Engineer: How does a binder grip a helical surface where exposed phenylalanine and leucine sit among charged side chains and asparagines? That is the problem posed by this site on a bacterial phage gp6-like head-tail connector protein.

The target sequence is: MQDDLLLVMLKQDLEILHTAKDEYLTNLIKIAKEMIAREGITLGDDYEDQGIVVMYAAWMYRKRAAPDSAMPRMIRAALNNKLFSQKATVTTDV

The starting 76-residue minibinder is: PSKEQKRINLKAYELYKKQQVISSDASDSLQDEYQNQAGEFIQAYVKGASPKKLAKLYNKLKKIFLRMLAAYEAAQ

Here is the predicted structure of the unmutated complex.
């Protein structure tokens, strides 16, 4: 939901205890939201969606040190689940 | 999306729901293969790919699903 909460979660995932990268990490969170939205996902405020944003941003952060790293299956599966659920809902046909 | 595009996507969604039930018996490599192909399909659908292209991608996805199903049945 709020970028402040997501920043805390991202720092915990990355084990960063200082504030020196906070602006950079906040920017990664914003980019992650845009990349997820470009896949066609509408993000809400529940824990699942917050977790997806944090995982995506963490992957982007770690990718700097390992540029050839593929998207982890956990992230791909989470995105796929959101897309299939949103695009295949029966209620849009009713 | 057209009616045919939606119909193919519903078939892919039914496969996706079924694989969630059976996927844990498949190897990590096979699970990765499924998720990568599922992603390719759903991205093509979102971007308006033709029914012909979606059908080809669906067939690839179904082949991977059948391999997962075989692993599930072997584990029973």
């Amino acid at each position: 939901m709020q970028d402040d909460l997501l920043l805390v979660m991202l720092k915990q995932d990355l084990e960063i205890l200082h504030t020196a990268k906070d602006e950079y990490l906040t920017n990664l969170i914003k980019i992650a939201k845009e990349m997820i939205a470009r896949e066609g996902i509408t993000l809400g405020d529940d824990y699942e969606d917050q977790g997806i944003v944090v995982m995506y941003a963490a992957w982007m952060y770690r990718k700097r040190a390992a540029p050839d790293s593929a998207m982890p299956r956990m992230i791909r599966a989470a995105l796929n689940n959101k897309l299939f659920s949103q695009k295949a809902t029966v209620t849009t046909d009713v | 999306p057209s009616k045919e595009q939606k119909r193919i996507n519903l078939k892919a969604y039914e496969l996706y729901k079924k694989q969630q039930v059976i996927s844990s018996d498949a190897s990590d490599s096979l699970q990765d293969e499924y998720q990568n192909q599922a992603g390719e399909f759903i991205q093509a659908y979102v971007k308006g790919a033709s029914p012909k292209k979606l059908a080809k991608l669906y067939n690839k996805l179904k082949k991977i699903f059948l391999r997962m199903l075989a692993a599930y049945e072997a584990a029973q």

Analyst: It has to cover the greasy groups while giving the polar ones partners. All structures and binding outcomes here are computed predictions, with no measurement behind them.

Engineer: Binder Asp28, on helix 2, forms a salt bridge with target Arg73, and binder Gly39 grazes target Arg76 and Asn80. Is D28G with G39D an improvement?

Analyst: No, a large predicted regression, with no reliable bound structure. Losing the salt bridge, loosening the helix or burying a new charge could each be responsible.

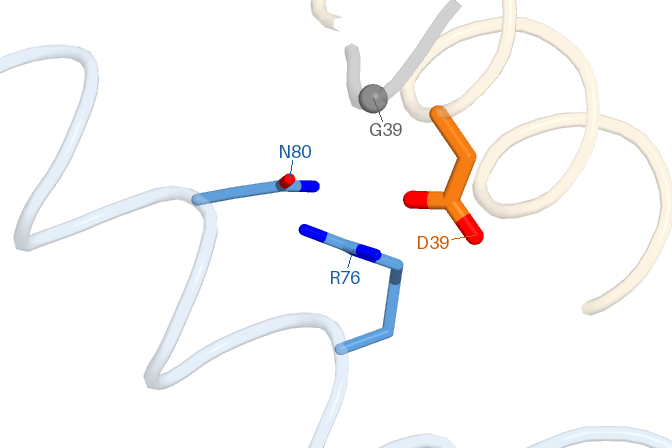
G39D beside target Arg76 and Asn80, with the old side chain gray, the new one orange and target residues blue. Dashes in these pictures mark polar contacts in a single prediction; the description keeps to bonds found in a majority of the models.

Engineer: In which direction does D28A with V46L push binding? Besides the salt bridge, this changes a helix 2 valine resting on target Lys87.

Analyst: Downward, by prediction. The binder cannot be placed with confidence, and neither mutation can be blamed alone, though both variants so far remove its Asp28.

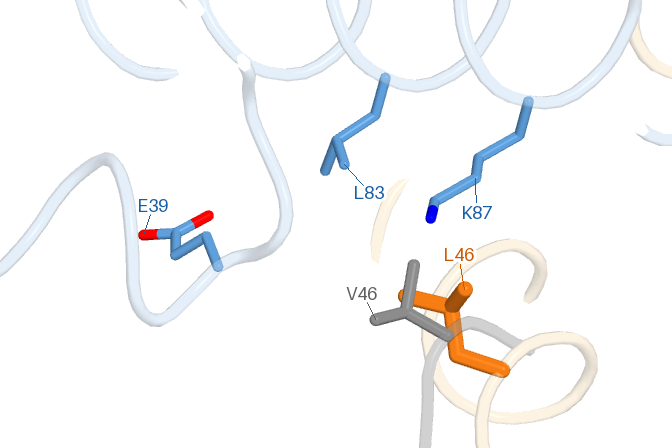
V46L with target Glu39, Leu83 and Lys87.

Engineer: On helix 1, binder Tyr16 hydrogen-bonds to the target's Ala77 backbone and lies against its Asn80, Asn81 and Phe84. Is binding worse or better with Y16N?

Analyst: Far worse in the prediction, and the pose is uncertain. Asparagine is probably too short to replace either the ring or its hydroxyl.

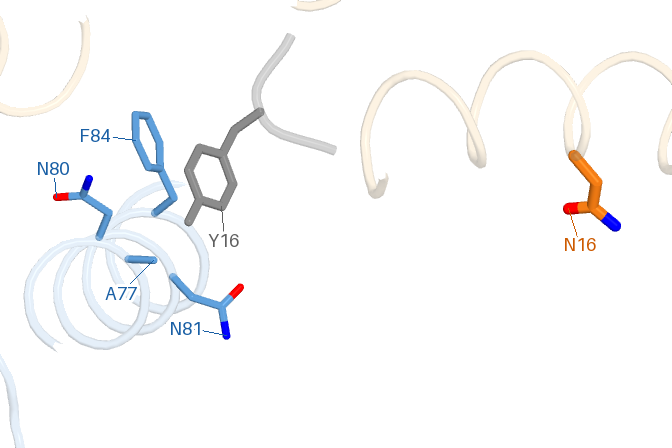
Y16N laid onto the earlier design's pose, with target Ala77, Asn80, Asn81 and Phe84.

Engineer: Back to binder Val46, against target Lys87. Will the target be bound less tightly after V46I?

Analyst: No, more tightly, as modelled, so this becomes the working design. Isoleucine keeps that contact, although binder Ala12 leaves target Phe84. The extra carbon may cover more of the lysine's hydrocarbon stem.

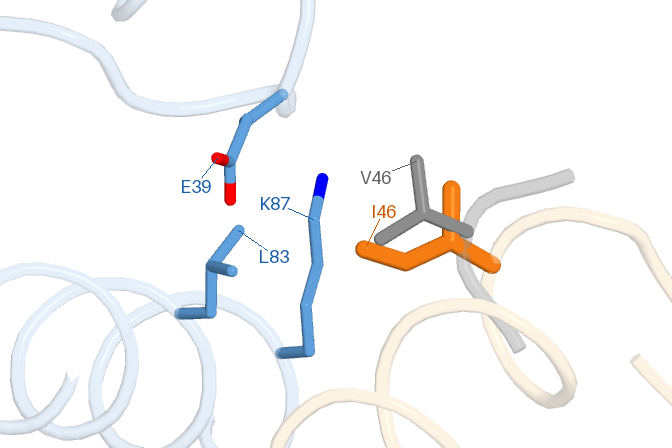
V46I with target Glu39, Leu83 and Lys87.

Engineer: Binder Ile42, on helix 2, now touches target Leu83, Phe84 and Lys87. What does I42L do to affinity?

Analyst: It raises predicted affinity and is kept. Leucine trades target Lys87 for Asn80, and binder Ala12 and Ile46 gain contact with target Phe84 and Leu83, respectively. Binder Tyr16 loses a hydrogen bond to the target's Asn81 backbone, and binder Ala38 leaves target Phe84. Leucine's branching may simply fit this patch better.

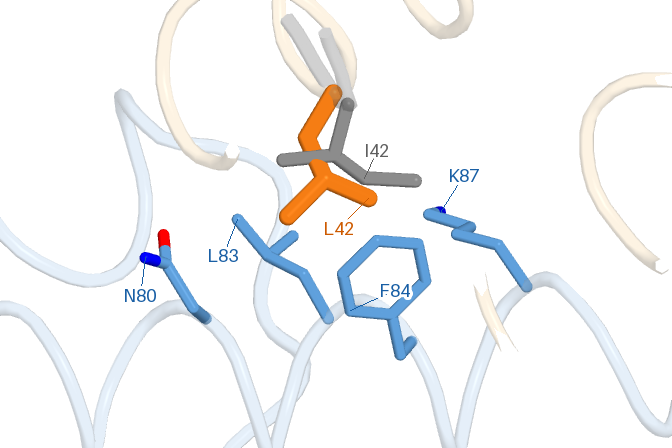
I42L with target Asn80, Leu83, Phe84 and Lys87.

Engineer: Next door, binder Gln43 hydrogen-bonds to the backbone of target Glu39. Does Q43R improve binding?

Analyst: No, a regression is predicted. Binder Gln20 gains a hydrogen bond to target Asn81, but the arginine gives up the backbone bond and sits near target Arg76, which probably repels it.

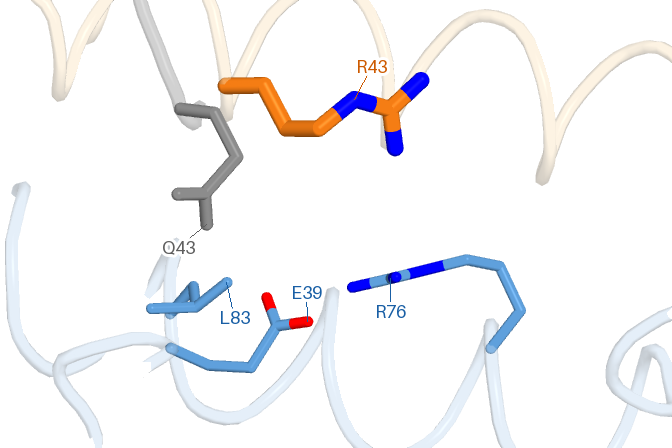
Q43R with target Glu39, Arg76 and Leu83.

Engineer: Binder Tyr16 still spans target Ala77, Asn80, Asn81 and Phe84. Which way does Y16N push binding in this working design?

Analyst: Sharply downward in the prediction, again without a trustworthy pose. The helix 2 changes apparently cannot make up for the missing tyrosine.

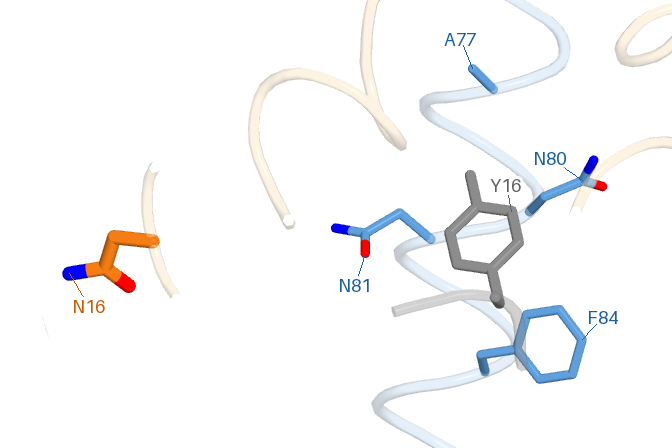
Y16N superimposed on the earlier design's pose, with target Ala77, Asn80, Asn81 and Phe84.

Engineer: Binder Gln35, on helix 2, lies against target Arg73 and Ala77 and makes side-chain and backbone hydrogen bonds to target Asn80. Is binding worse or better with Q35N?

Analyst: Predicted binding is far worse, and no dependable pose emerges. With one methylene fewer, the amide likely falls short of its partner.

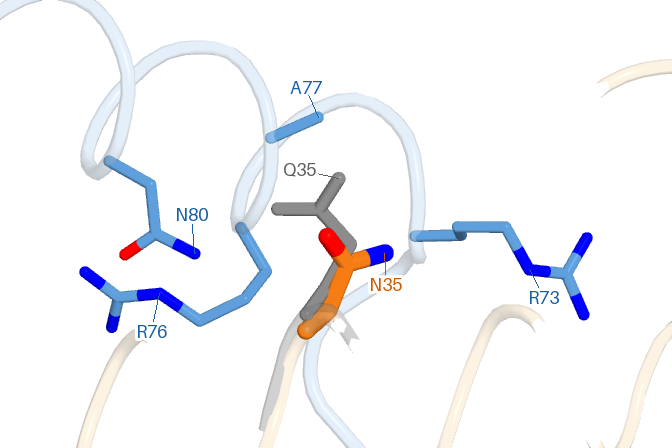
Q35N with target Arg73, Arg76, Ala77 and Asn80.

Engineer: Binder Ala12, on helix 1, touches target Phe84. Will the target be held less tightly after A12G?

Analyst: Yes, much less tightly, as computed. Glycine hardly reaches the ring, though binder Gln20 gains its bond to target Asn81. Removing the methyl probably costs both packing and helix stability.

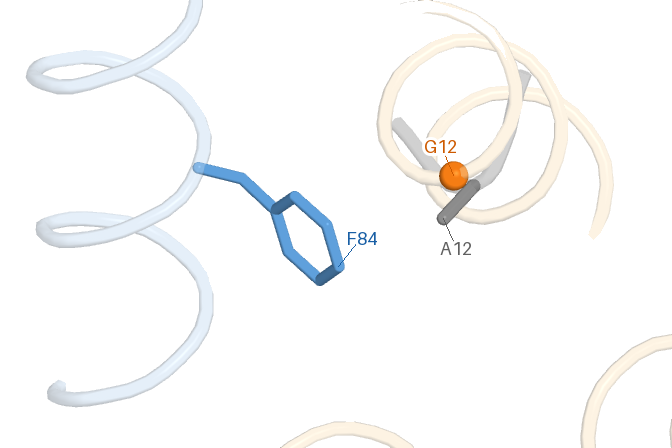
A12G with target Phe84.

Engineer: Binder Asp25, on helix 1, has no consistent target contact, while binder Ile46 rests on target Leu83. What does D25Y with I46V do to affinity?

Analyst: The pair raises predicted affinity, and both are carried forward. The tyrosine finds no steady partner, and the valine still meets target Leu83. Binder Leu10, Tyr13 and Gln43 gain packing against target Ala88, Ser85 and Glu39, respectively. These contacts do not reveal which mutation helps.

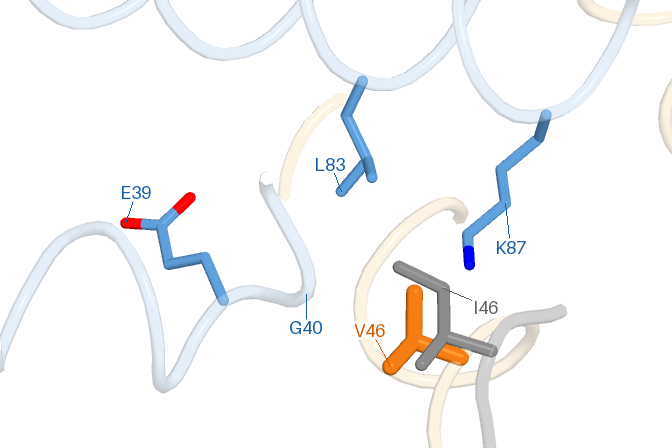
I46V with target Glu39, Gly40, Leu83 and Lys87.

Engineer: Is L10K, which replaces that helix 1 leucine against target Ala88, an improvement?

Analyst: No, predicted binding is about the same, so leucine stays. Lysine makes no lasting contact, suggesting that this spot contributes little.

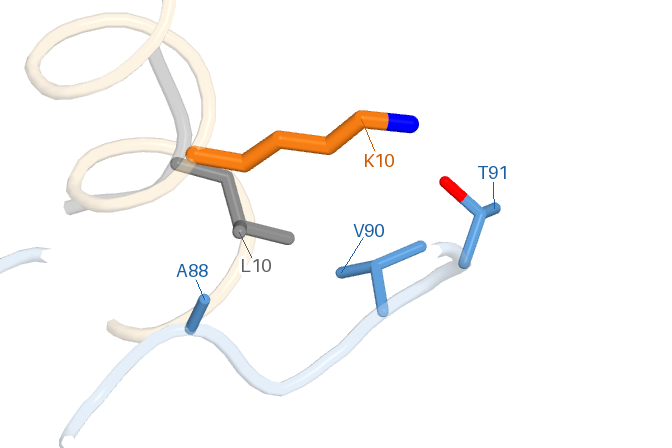
L10K with target Ala88, Val90 and Thr91.

Engineer: Binder Gly39 still only brushes target Arg76 and Asn80. In which direction does G39Y push binding?

Analyst: Upward, by prediction, and it joins the working design. Tyrosine lies against target Glu39 and Arg76, plausibly filling space that glycine leaves empty.

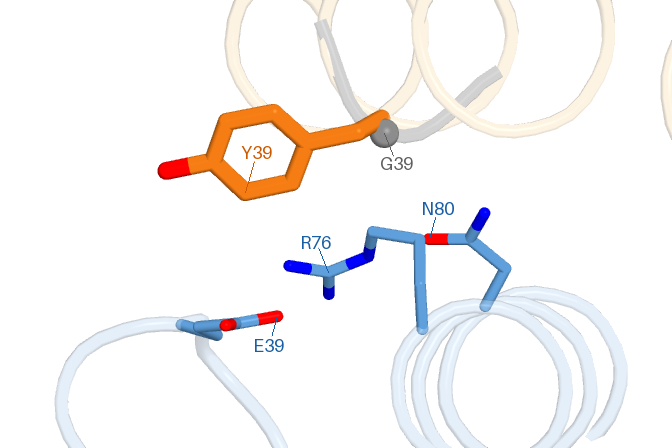
G39Y with target Glu39, Arg76 and Asn80.

Engineer: Is binding worse or better with L10A, which trims the binder leucine touching target Ala88?

Analyst: Neither; it is modelled as roughly unchanged, and leucine stays. Alanine loses the contact just as lysine does, so the contact seems dispensable. Binder Gln20 also loses its bond to target Asn81.

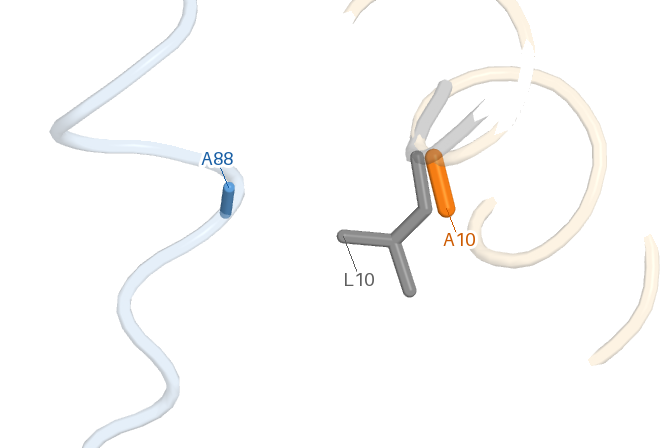
L10A with target Ala88.

Engineer: Binder Gln35 still engages target Arg73, Ala77 and Asn80. With binder Tyr39 nearby, will Q35N loosen the grip?

Analyst: Yes, greatly, in the prediction. Asparagine keeps only the backbone hydrogen bond to target Asn80. Binder Asp28 gains packing against target Arg73, but binder Gln31 and Gln20 lose their hydrogen bonds, and binder Tyr16 leaves target Asn80. The shorter side chain appears to unsettle a whole network.

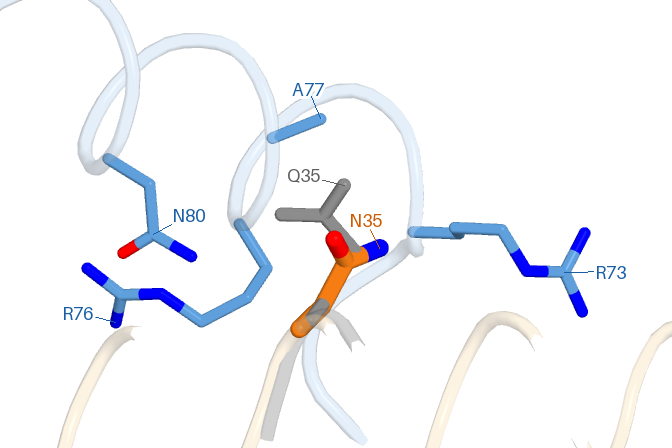
Q35N with target Arg73, Arg76, Ala77 and Asn80.

Engineer: Binder Lys6, early in helix 1, has no stable target contact. What does K6R do to affinity?

Analyst: Nothing meaningful; predicted affinity holds steady, and lysine stays. Arginine keeps the charge and likewise finds no partner, which probably explains the tie.

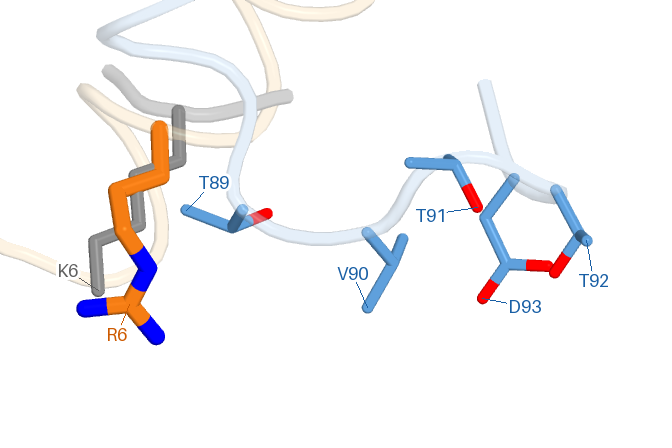
K6R with target Thr89 through Asp93.

Engineer: Binder Tyr39 leans on target Glu39 and Arg76. Does Y39H improve binding?

Analyst: No, it is predicted to be neither better nor worse, so tyrosine stays. Histidine both touches and hydrogen-bonds to target Arg76, perhaps offsetting the lost packing against target Glu39.

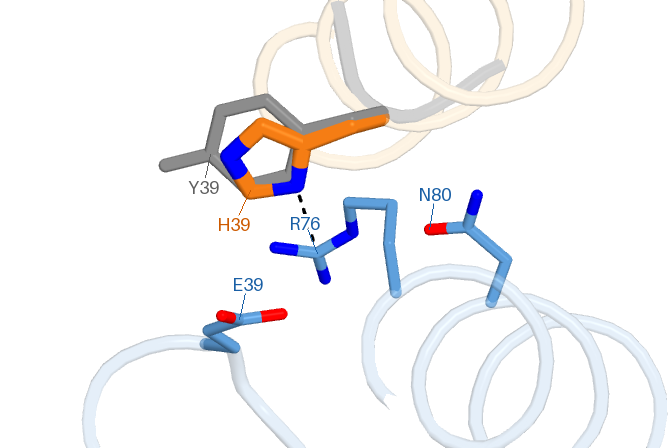
Y39H with target Glu39, Arg76 and Asn80.

Engineer: Which way does A12M push binding, enlarging the binder alanine that meets target Phe84?

Analyst: Steeply downward, as modelled. Methionine still touches the ring, and binder Lys6 and Ala38 pick up target Thr91 and Phe84, respectively, while binder Leu10 leaves target Ala88. Binder Tyr16 loses its hold on the target's Ala77 backbone and Asn80, bonding to its Asn81 instead. The added bulk probably displaces that tyrosine.

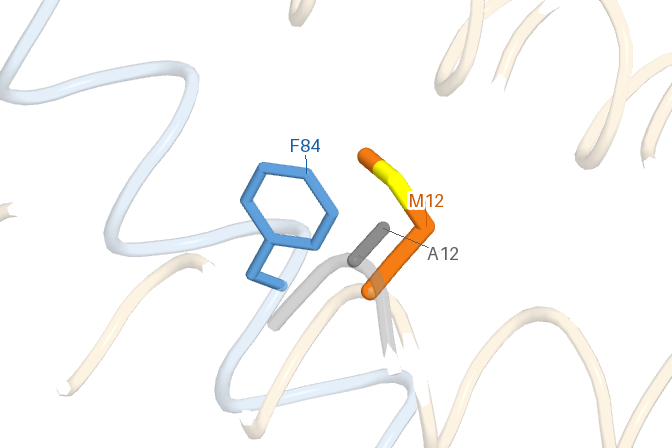
A12M with target Phe84.

Engineer: Which design comes out best overall?

Analyst: The one carrying D25Y, G39Y and I42L, with binder position 46 back at valine. Its predicted binding is far better than the start's, and its interface is modelled with confidence.

Its sequence is: PSKEQKRINLKAYELYKKQQVISSYASDSLQDEYQNQAYEFLQAYVKGASPKKLAKLYNKLKKIFLRMLAAYEAAQ

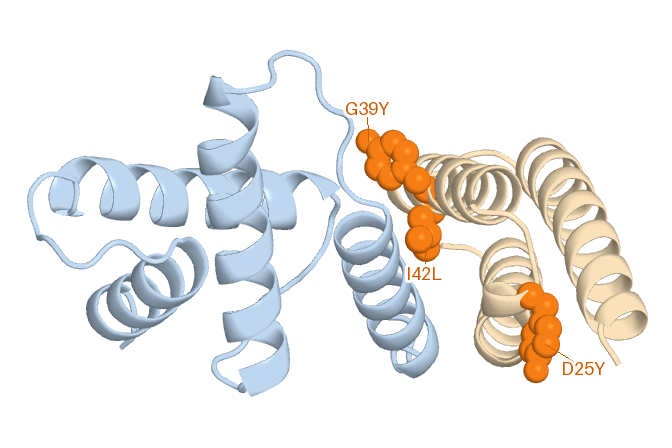
The final complex, with the target pale blue, the binder pale orange and side chains that differ from the start as orange spheres.

Engineer: So what does this target want from a binder?

Analyst: The predictions favor a close fit around target Leu83 and Phe84. In the binder, that means leucine at 42, tyrosine at 16 reaching the target's Ala77 backbone, and alanine at 12, where glycine seems too small and methionine too large. They also favor binder Gln35, long enough to bond to target Asn80, and a tyrosine or histidine ring at binder 39 against target Arg76.

Elsewhere in the binder, valine or isoleucine suits 46, with isoleucine ahead in the only direct comparison, while 6 and 10 tolerate the changes tried. Keeping binder Asp28 opposite target Arg73 looks prudent, though its role is never isolated, and neither is that of binder Tyr25. The predictions argue against shortening binder 16 or 35 to asparagine, and against putting arginine at binder 43, beside the positive charge of target Arg76.